# Minibinder designs against 2-phospho-L-lactate guanylyltransferase

The target was 2-phospho-L-lactate guanylyltransferase from Propionibacteriaceae.

Target sequence: MAHEPPPPSAPVQVVLPFKDLTRAKSRLLGVPAVVRGRLAQLMLLHTVSAWNQVGASVRIVSAAAGTGSLLRGHGLRATVLPDPGRGLNAAFARGAEDADEHRLLVATMADLPAISAQDLQRALGTIGAGPGRWFVRDAAGTGTSLLAARELALQPLFGTDSARRHQELGAVELDVPAPLRHDVDTLSDLTALATAGALPAAMAGLLGPDGVPFEHLTATVGEAEPDGVRLLLADGTAMSAPREVLAAEVIGWRCGQRVQVTRDREGRVRAVWL

Starting binder, the first reference: MDLSKLTRDELNRVIYDYLIEQGIDVDPADIDLYFAKRLPEPNTYIIMRVDPKTGDNEIVILIRLPA

Folding the sequences together gives this model.
Amino acid sequence: MAHEPPPPSAPVQVVLPFKDLTRAKSRLLGVPAVVRGRLAQLMLLHTVSAWNQVGASVRIVSAAAGTGSLLRGHGLRATVLPDPGRGLNAAFARGAEDADEHRLLVATMADLPAISAQDLQRALGTIGAGPGRWFVRDAAGTGTSLLAARELALQPLFGTDSARRHQELGAVELDVPAPLRHDVDTLSDLTALATAGALPAAMAGLLGPDGVPFEHLTATVGEAEPDGVRLLLADGTAMSAPREVLAAEVIGWRCGQRVQVTRDREGRVRAVWL
Amino acid sequence: MDLSKLTRDELNRVIYDYLIEQGIDVDPADIDLYFAKRLPEPNTYIIMRVDPKTGDNEIVILIRLPA
Repeated sequence: MAHEPPPPSAPVQVVLPFKDLTRAKSRLLGVPAVVRGRLAQLMLLHTVSAWNQVGASVRIVSAAAGTGSLLRGHGLRATVLPDPGRGLNAAFARGAEDADEHRLLVATMADLPAISAQDLQRALGTIGAGPGRWFVRDAAGTGTSLLAARELALQPLFGTDSARRHQELGAVELDVPAPLRHDVDTLSDLTALATAGALPAAMAGLLGPDGVPFEHLTATVGEAEPDGVRLLLADGTAMSAPREVLAAEVIGWRCGQRVQVTRDREGRVRAVWL
Repeated sequence: MDLSKLTRDELNRVIYDYLIEQGIDVDPADIDLYFAKRLPEPNTYIIMRVDPKTGDNEIVILIRLPA
């Protein structure tokens, strides 16, 4: 049997749906809206970065204002398309319009916080060279985390029992690394990933132990400290934020910056972001 | 160049010199309002500015520094 050649570096087309940050991950019950929005933002950035690294052209279907500016502000490459507002499958269909039918088209989730470019490359390497449809079963085993097509219509049927429905339409199941199966819908999903050491540190700093989320508050950056920054609350109290809980991408924290903060029950700062 | 390893004064100098080189007029008294956000690409940053009245952060320019 001839071995399949490596996938091309450029022509994979990826469609990702993304919800409004204020409404994102509403199933994370007990997590404050600002924290849910930050988690959704971090997951999107992580997912787009992974696809950018494998050379895919990324299309994001979203009604969330500022999505393009967010991605540009993180040096990520994607086209943002309007969400028709008719559910997940309509969003995938919108992203699939005008796609090059001779190149692989992938419809997948923006909430796969554990994926790496290496995981994506391995998954892409299992896809045949000719026409077809392929899918990845989610961790629950009944749904779909990824659907792909080349020279055939995508025909997205995400939702209840979608693994079976995609398979019945002729999509071939892929055997892929576990991170491609673990989309995040609940706090339990995130806790499991954090416990396994599979969650990026920025996301883990937003979560509390035992499924109890950290407290969220706003603060203002005060003076620099030897190993972090001083934060000032609206009521005049101060907190110290050590360097390791500060958003790592921010360099040169400045007095007067408005920031978002999580802290634990002992009052210790657990995450700080802009 | 890894901006995270610089002192405050060194960071201010690097940001100021770069902005002036790009034709962006910066009052030296305001340089402490500017900071950087690291991007995934090597030696690549977004320069940001704090609005001193609101505390909000504004994007100024994307920069790529030599190794």

All structures and binding outcomes were computed with a model, and none was measured.

## Around the target's I251

Design 1 changed L to I at position 3 and I to L at position 59, and it was predicted to bind worse than the reference. In the binder's N-terminal loop, I3 rested against the target's I251, as L3 had. On strand 3, I59 had grazed the target's G73, while L59 made no lasting contact. Both swaps kept size and hydrophobicity, so side-chain shape may have mattered.

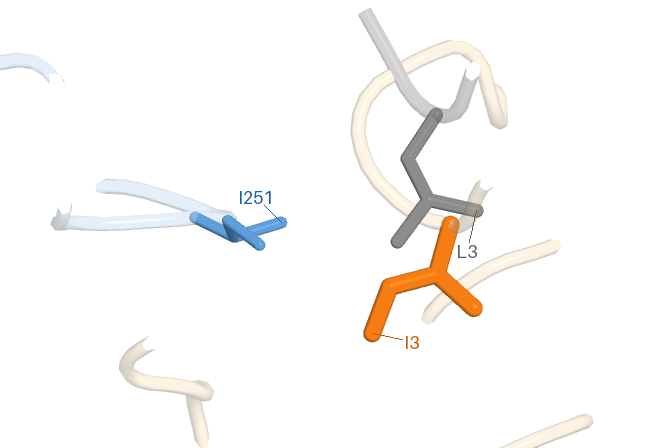
L to I at position 3 beside the target's I251, with the old side chain gray, the new one orange and target residues blue. The close-ups each come from a single predicted structure, whose polar contacts are dashed; a bond that most other predictions lack is treated as absent in the text.

Design 2 changed L to M at position 3, Y to F at position 45 and I to V at position 46. The model suggested that these edits greatly hindered recognition of the target. In the reference, the binder's L3 and Y45 lay against the target's I251, and I46, next to Y45 on strand 2, met the target's G73. The variant could not be placed reliably, so its contacts were unknown and did not explain why such conservative edits cost so much.

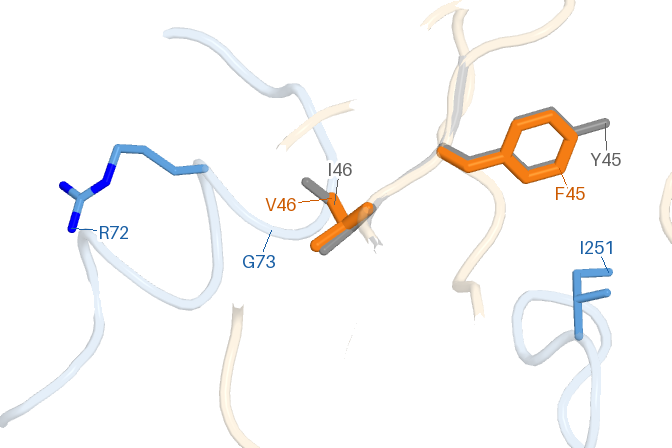
Y to F at position 45 and I to V at position 46, with the target's R72, G73 and I251.

Design 3 changed A to W at position 36 and Y to V at position 45. Against the target, this form was predicted to perform far worse than the reference. The binder's A36, on strand 1, had made a backbone hydrogen bond with the backbone of the target's I251, as paired strands do. The new complex was uncertain. Tryptophan may have crowded that pairing, and valine may have offered I251 less surface than the tyrosine ring had.

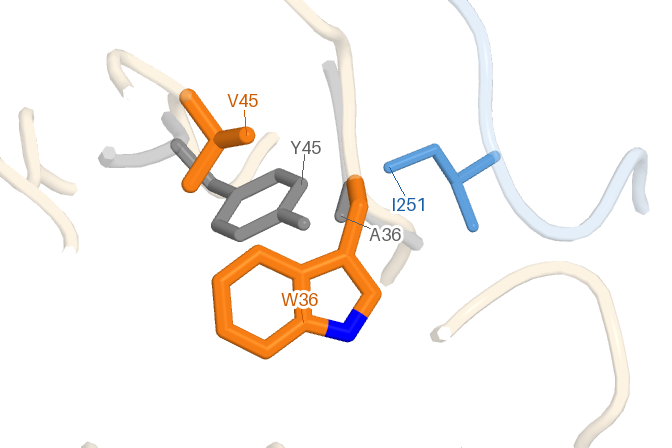
A to W at position 36 and Y to V at position 45, with the target's I251.

## Strand 1 and its surroundings

Design 4 changed L to E at position 33, K to H at position 37 and G to L at position 55. Its predicted binding was much weaker, with no dependable placement on the target. The binder's L33, in helix 2, had brushed the target's R254, K37 had lain along the target's E249, and G55 had bonded backbone to backbone with the target's R258. Histidine is shorter than lysine and mostly uncharged, perhaps a poorer neighbor for glutamate. Leucine may also have resisted a backbone shape that glycine allowed.

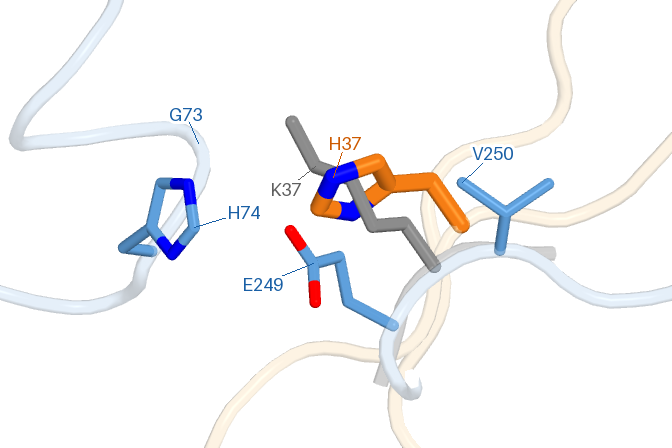
K to H at position 37, with the target's G73, H74, E249 and V250.

Design 5 changed N to Y at position 12 and A to K at position 36. The model suggested that the pair strongly impaired recognition, and it left the binding mode unresolved. The binder's N12, in helix 1, had hydrogen bonded to the target's R254, a bond that the bulkier tyrosine might not have reproduced. Lysine put a long, charged side chain where the binder's backbone had paired with the target's I251.

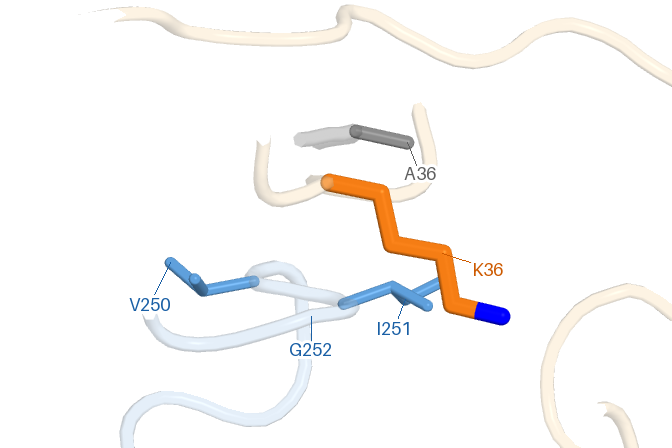
A to K at position 36, with the variant laid onto the reference's pose beside the target's V250, I251 and G252.

Design 6 changed L to R at position 33 and F to M at position 35. This form was expected to perform worse than the reference, and its position on the target was uncertain. The binder's F35 had nestled among the target's V250, G252, R254, Q257 and L274. Flexible methionine may have filled that site less well than a flat ring. Arginine at position 33 also risked repelling the target's nearby R254.

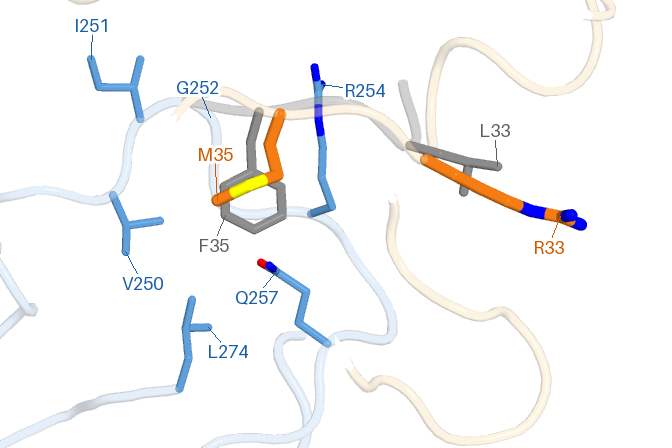
F to M at position 35 and L to R at position 33, with the target's V250, I251, G252, R254, Q257 and L274.

Design 7 changed F to Y at position 35 and K to F at position 37. Binding was predicted to be far worse, and no trustworthy complex emerged. Tyrosine kept the ring but added a hydroxyl, which may have lacked room or a partner near the target's V250 and L274. Phenylalanine at position 37 removed the positive charge beside the target's E249.

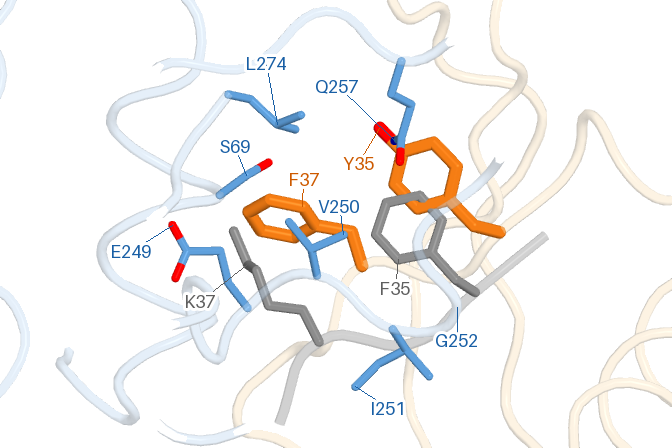
F to Y at position 35 and K to F at position 37, with the target's S69, E249, V250, I251, G252, Q257 and L274.

## The loops and the flanking contacts

Design 8 changed P to I at position 40, E to N at position 41 and D to S at position 56. The model suggested that these edits hindered recognition. In the loop after strand 1, the binder's P40 had skimmed the target's H74, whereas I40 settled against the target's L76. N41, like E41, only brushed the target's G75. On strand 3, D56 had formed a salt bridge with the target's R258, but neutral S56 held no stable contact. The binder's F35 also lost touch with the target's Q257. The losses may have outweighed the new hydrophobic contact.

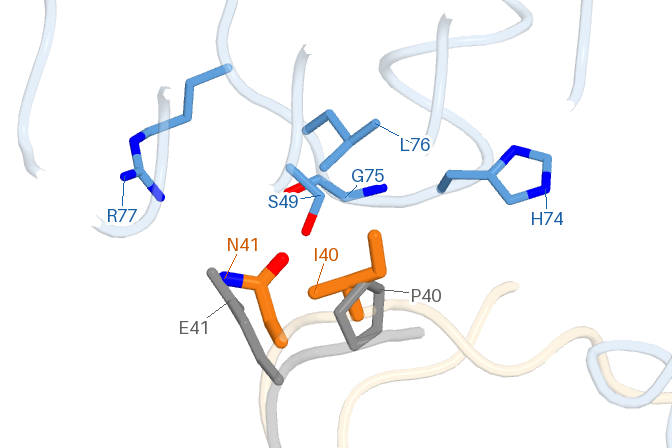
P to I at position 40 and E to N at position 41, with the target's S49, H74, G75, L76 and R77.

Design 9 changed D to Y at position 32 and K to T at position 37. Its predicted performance fell far below the reference, with no reliable binding mode. The binder's D32, in helix 2, had made a backbone hydrogen bond with the target's R254, and its negative charge may also have suited that arginine. Threonine lacked both the reach and the charge that lysine had offered the target's E249.

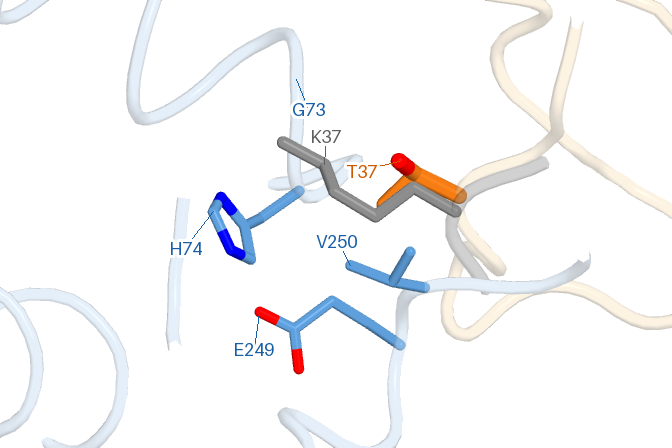
K to T at position 37, with the target's G73, H74, E249 and V250.

Design 10 changed L to R at position 3 and L to E at position 39. It was predicted to bind much more weakly and could not be positioned with confidence. The binder's L3 had leaned on the target's I251, and L39, in the loop after strand 1, on the target's H74. Both edits put charges where nonpolar side chains had met the target, and shedding water from those charges may have been costly.

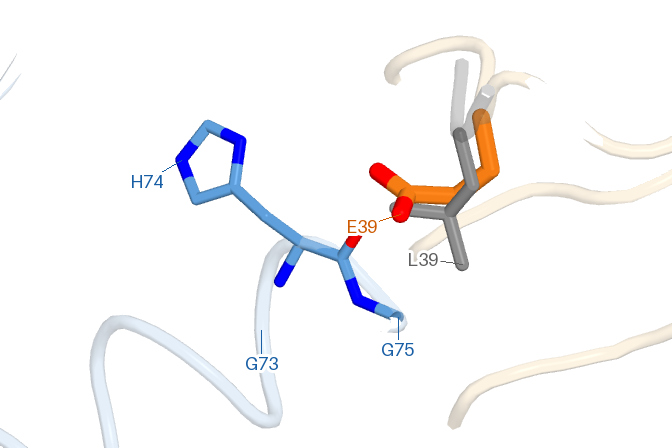
L to E at position 39, with the variant laid onto the reference's pose beside the target's G73, H74 and G75.

Design 11 changed L to Q at position 11 and D to E at position 56. The model suggested a large loss of recognition and gave no credible placement. The binder's L11, in helix 1, had helped enclose the target's I251, a role for which polar glutamine seemed less suited. Glutamate kept the charge at position 56, though its extra length may have altered the salt bridge to the target's R258.

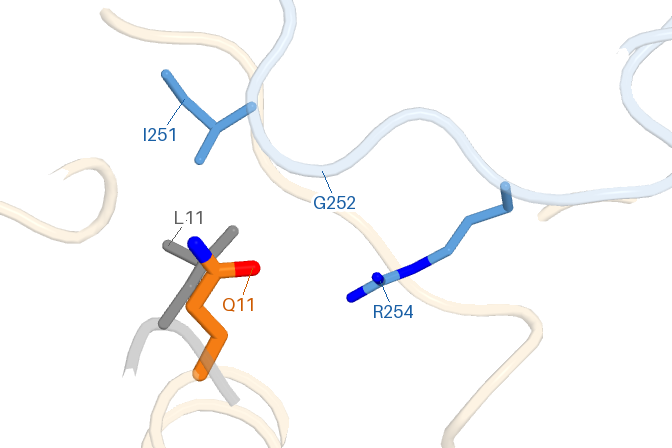
L to Q at position 11, with the target's I251, G252 and R254.

Design 12 changed I to V at position 15, E to Q at position 41 and N to S at position 57. This form was predicted to perform worse than the reference. In helix 1, the binder's I15 had just reached the target's R254, while V15 kept no regular contact. Q41 still grazed the target's G75. On strand 3, N57 had rested on the target's L274, but S57 only skimmed L274 and Q257. The shorter side chains probably loosened the fit.

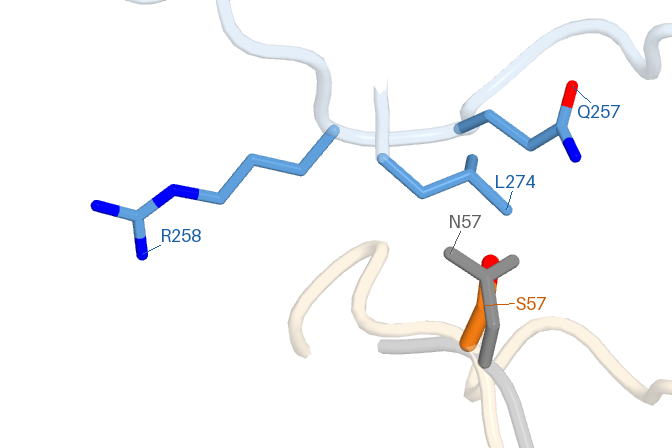
N to S at position 57, with the target's Q257, R258 and L274.

## The sheet and the helices beside it

Design 13 changed A to L at position 36, L to F at position 39 and Y to E at position 45. Predicted binding was far worse, and the complex was unresolved. Leucine added bulk at the backbone pairing with the target's I251, and glutamate replaced the ring that had rested against that same nonpolar residue. Phenylalanine enlarged the side chain facing the target's H74. Any of these could have disturbed the fit.

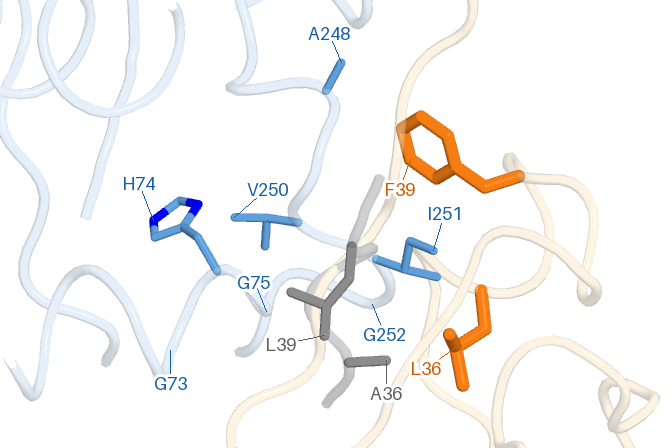
A to L at position 36 and L to F at position 39, with the variant laid onto the reference's pose beside the target's G73, H74, G75, A248, V250, I251 and G252.

Design 14 changed D to Y at position 32, A to M at position 36 and D to W at position 56. The model suggested that recognition suffered greatly, and it found no convincing arrangement. The binder lost the acidic side chains near the target's R254 and R258. Every larger residue tried at position 36 had accompanied a large predicted loss, which suggested limited room by the target's I251, although none was tested alone.

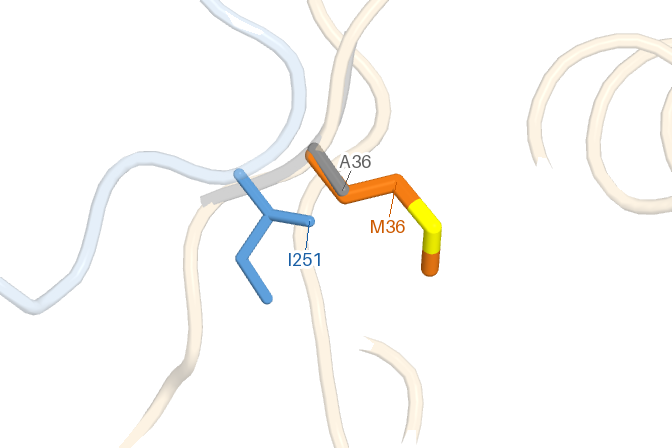
A to M at position 36, with the variant laid onto the reference's pose beside the target's I251.

Design 15 changed K to R at position 37 and I to N at position 46. It was predicted to perform far better than the reference. The binder's R37 kept lysine's contact with the target's E249 and also reached the target's H74. Unlike histidine, phenylalanine or threonine, arginine preserved a long, positive side chain. Where I46 had simply rested against the target's G73, N46 hydrogen bonded to its backbone, which an amide side chain can do and isoleucine's cannot.

Elsewhere, the binder's P40 met the target's S49, I59 closed against the target's G73, and N57 bonded to the backbone of the target's R258. The gain could not be assigned to either edit alone. Both were carried forward in the new reference.

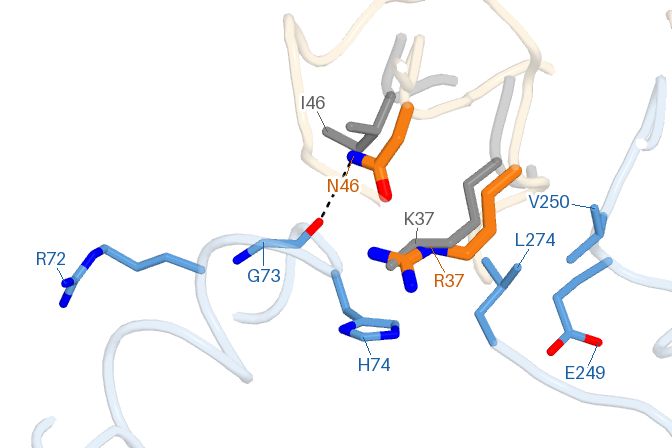
K to R at position 37 and I to N at position 46, with the target's R72, G73, H74, E249, V250 and L274.

Design 16 changed R to Q at position 8, Y to F at position 34 and V to Y at position 50. It was predicted to bind better than the new reference. In helix 1, the binder's R8 had held a positive charge close to the target's R254. Neutral Q8 hydrogen bonded to that arginine instead, plausibly turning repulsion into attraction. On strand 1, F34 kept Y34's backbone bond with R254. On strand 2, V50 had touched the target's R254 and Q257, while the longer Y50 lay against G256 and Q257 and bonded to the backbone of G256.

The binder's R37 gained a bond to the backbone of the target's G73 as N46 lost its own, and L39 gained contact with the target's G75. The binder's F35 parted from the target's Q257, and P40 from the target's S49. All three edits were kept, their separate effects unknown.

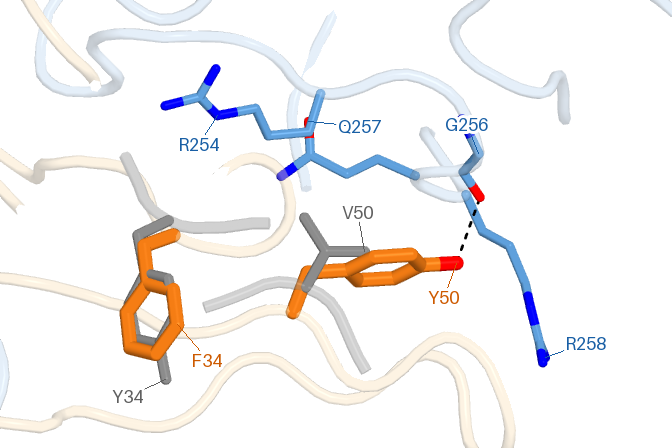
V to Y at position 50 and Y to F at position 34, with the target's R254, G256, Q257 and R258.

## What the target wanted from a binder

Design 16 was the best overall, with a confidently modeled interface and much better predicted binding than the start. It carried the edits to Q8, F34, R37, N46 and Y50.

Final binder: MDLSKLTQDELNRVIYDYLIEQGIDVDPADIDLFFARRLPEPNTYNIMRYDPKTGDNEIVILIRLPA

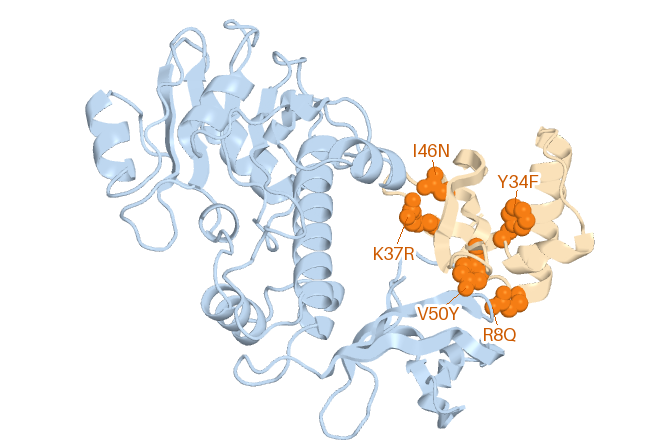
The whole final complex, with the target pale blue, the binder pale orange and the side chains that differ from the start as orange spheres.

Every design combined edits, so preferences at single positions remained inferences. The predictions favored a binder strand paired through A36 and R38 with the backbone of the target's I251 and E249, with a small residue at position 36. The binder's L3, L11 and Y45 gave I251 a largely nonpolar surround, and F35 supplied a plain aromatic ring against the target's V250, G252, R254 and L274.

Around that core, they favored a long, positive side chain at binder position 37, reaching the target's E249, H74 and G73, and leucine at position 39 against H74 and G75. Neutral amides at positions 8 and 12 suited the target's R254, and tyrosine at position 50 reached the backbone of G256. N46 arrived with the large gain and D56 was never replaced without a predicted loss, though neither was among the final contacts.

The predictions argued against bulk at binder position 36, replacing F35, polar or charged substitutes for the nonpolar residues around the target's I251, loss of the positive charge beside E249, and added positive charge near R254.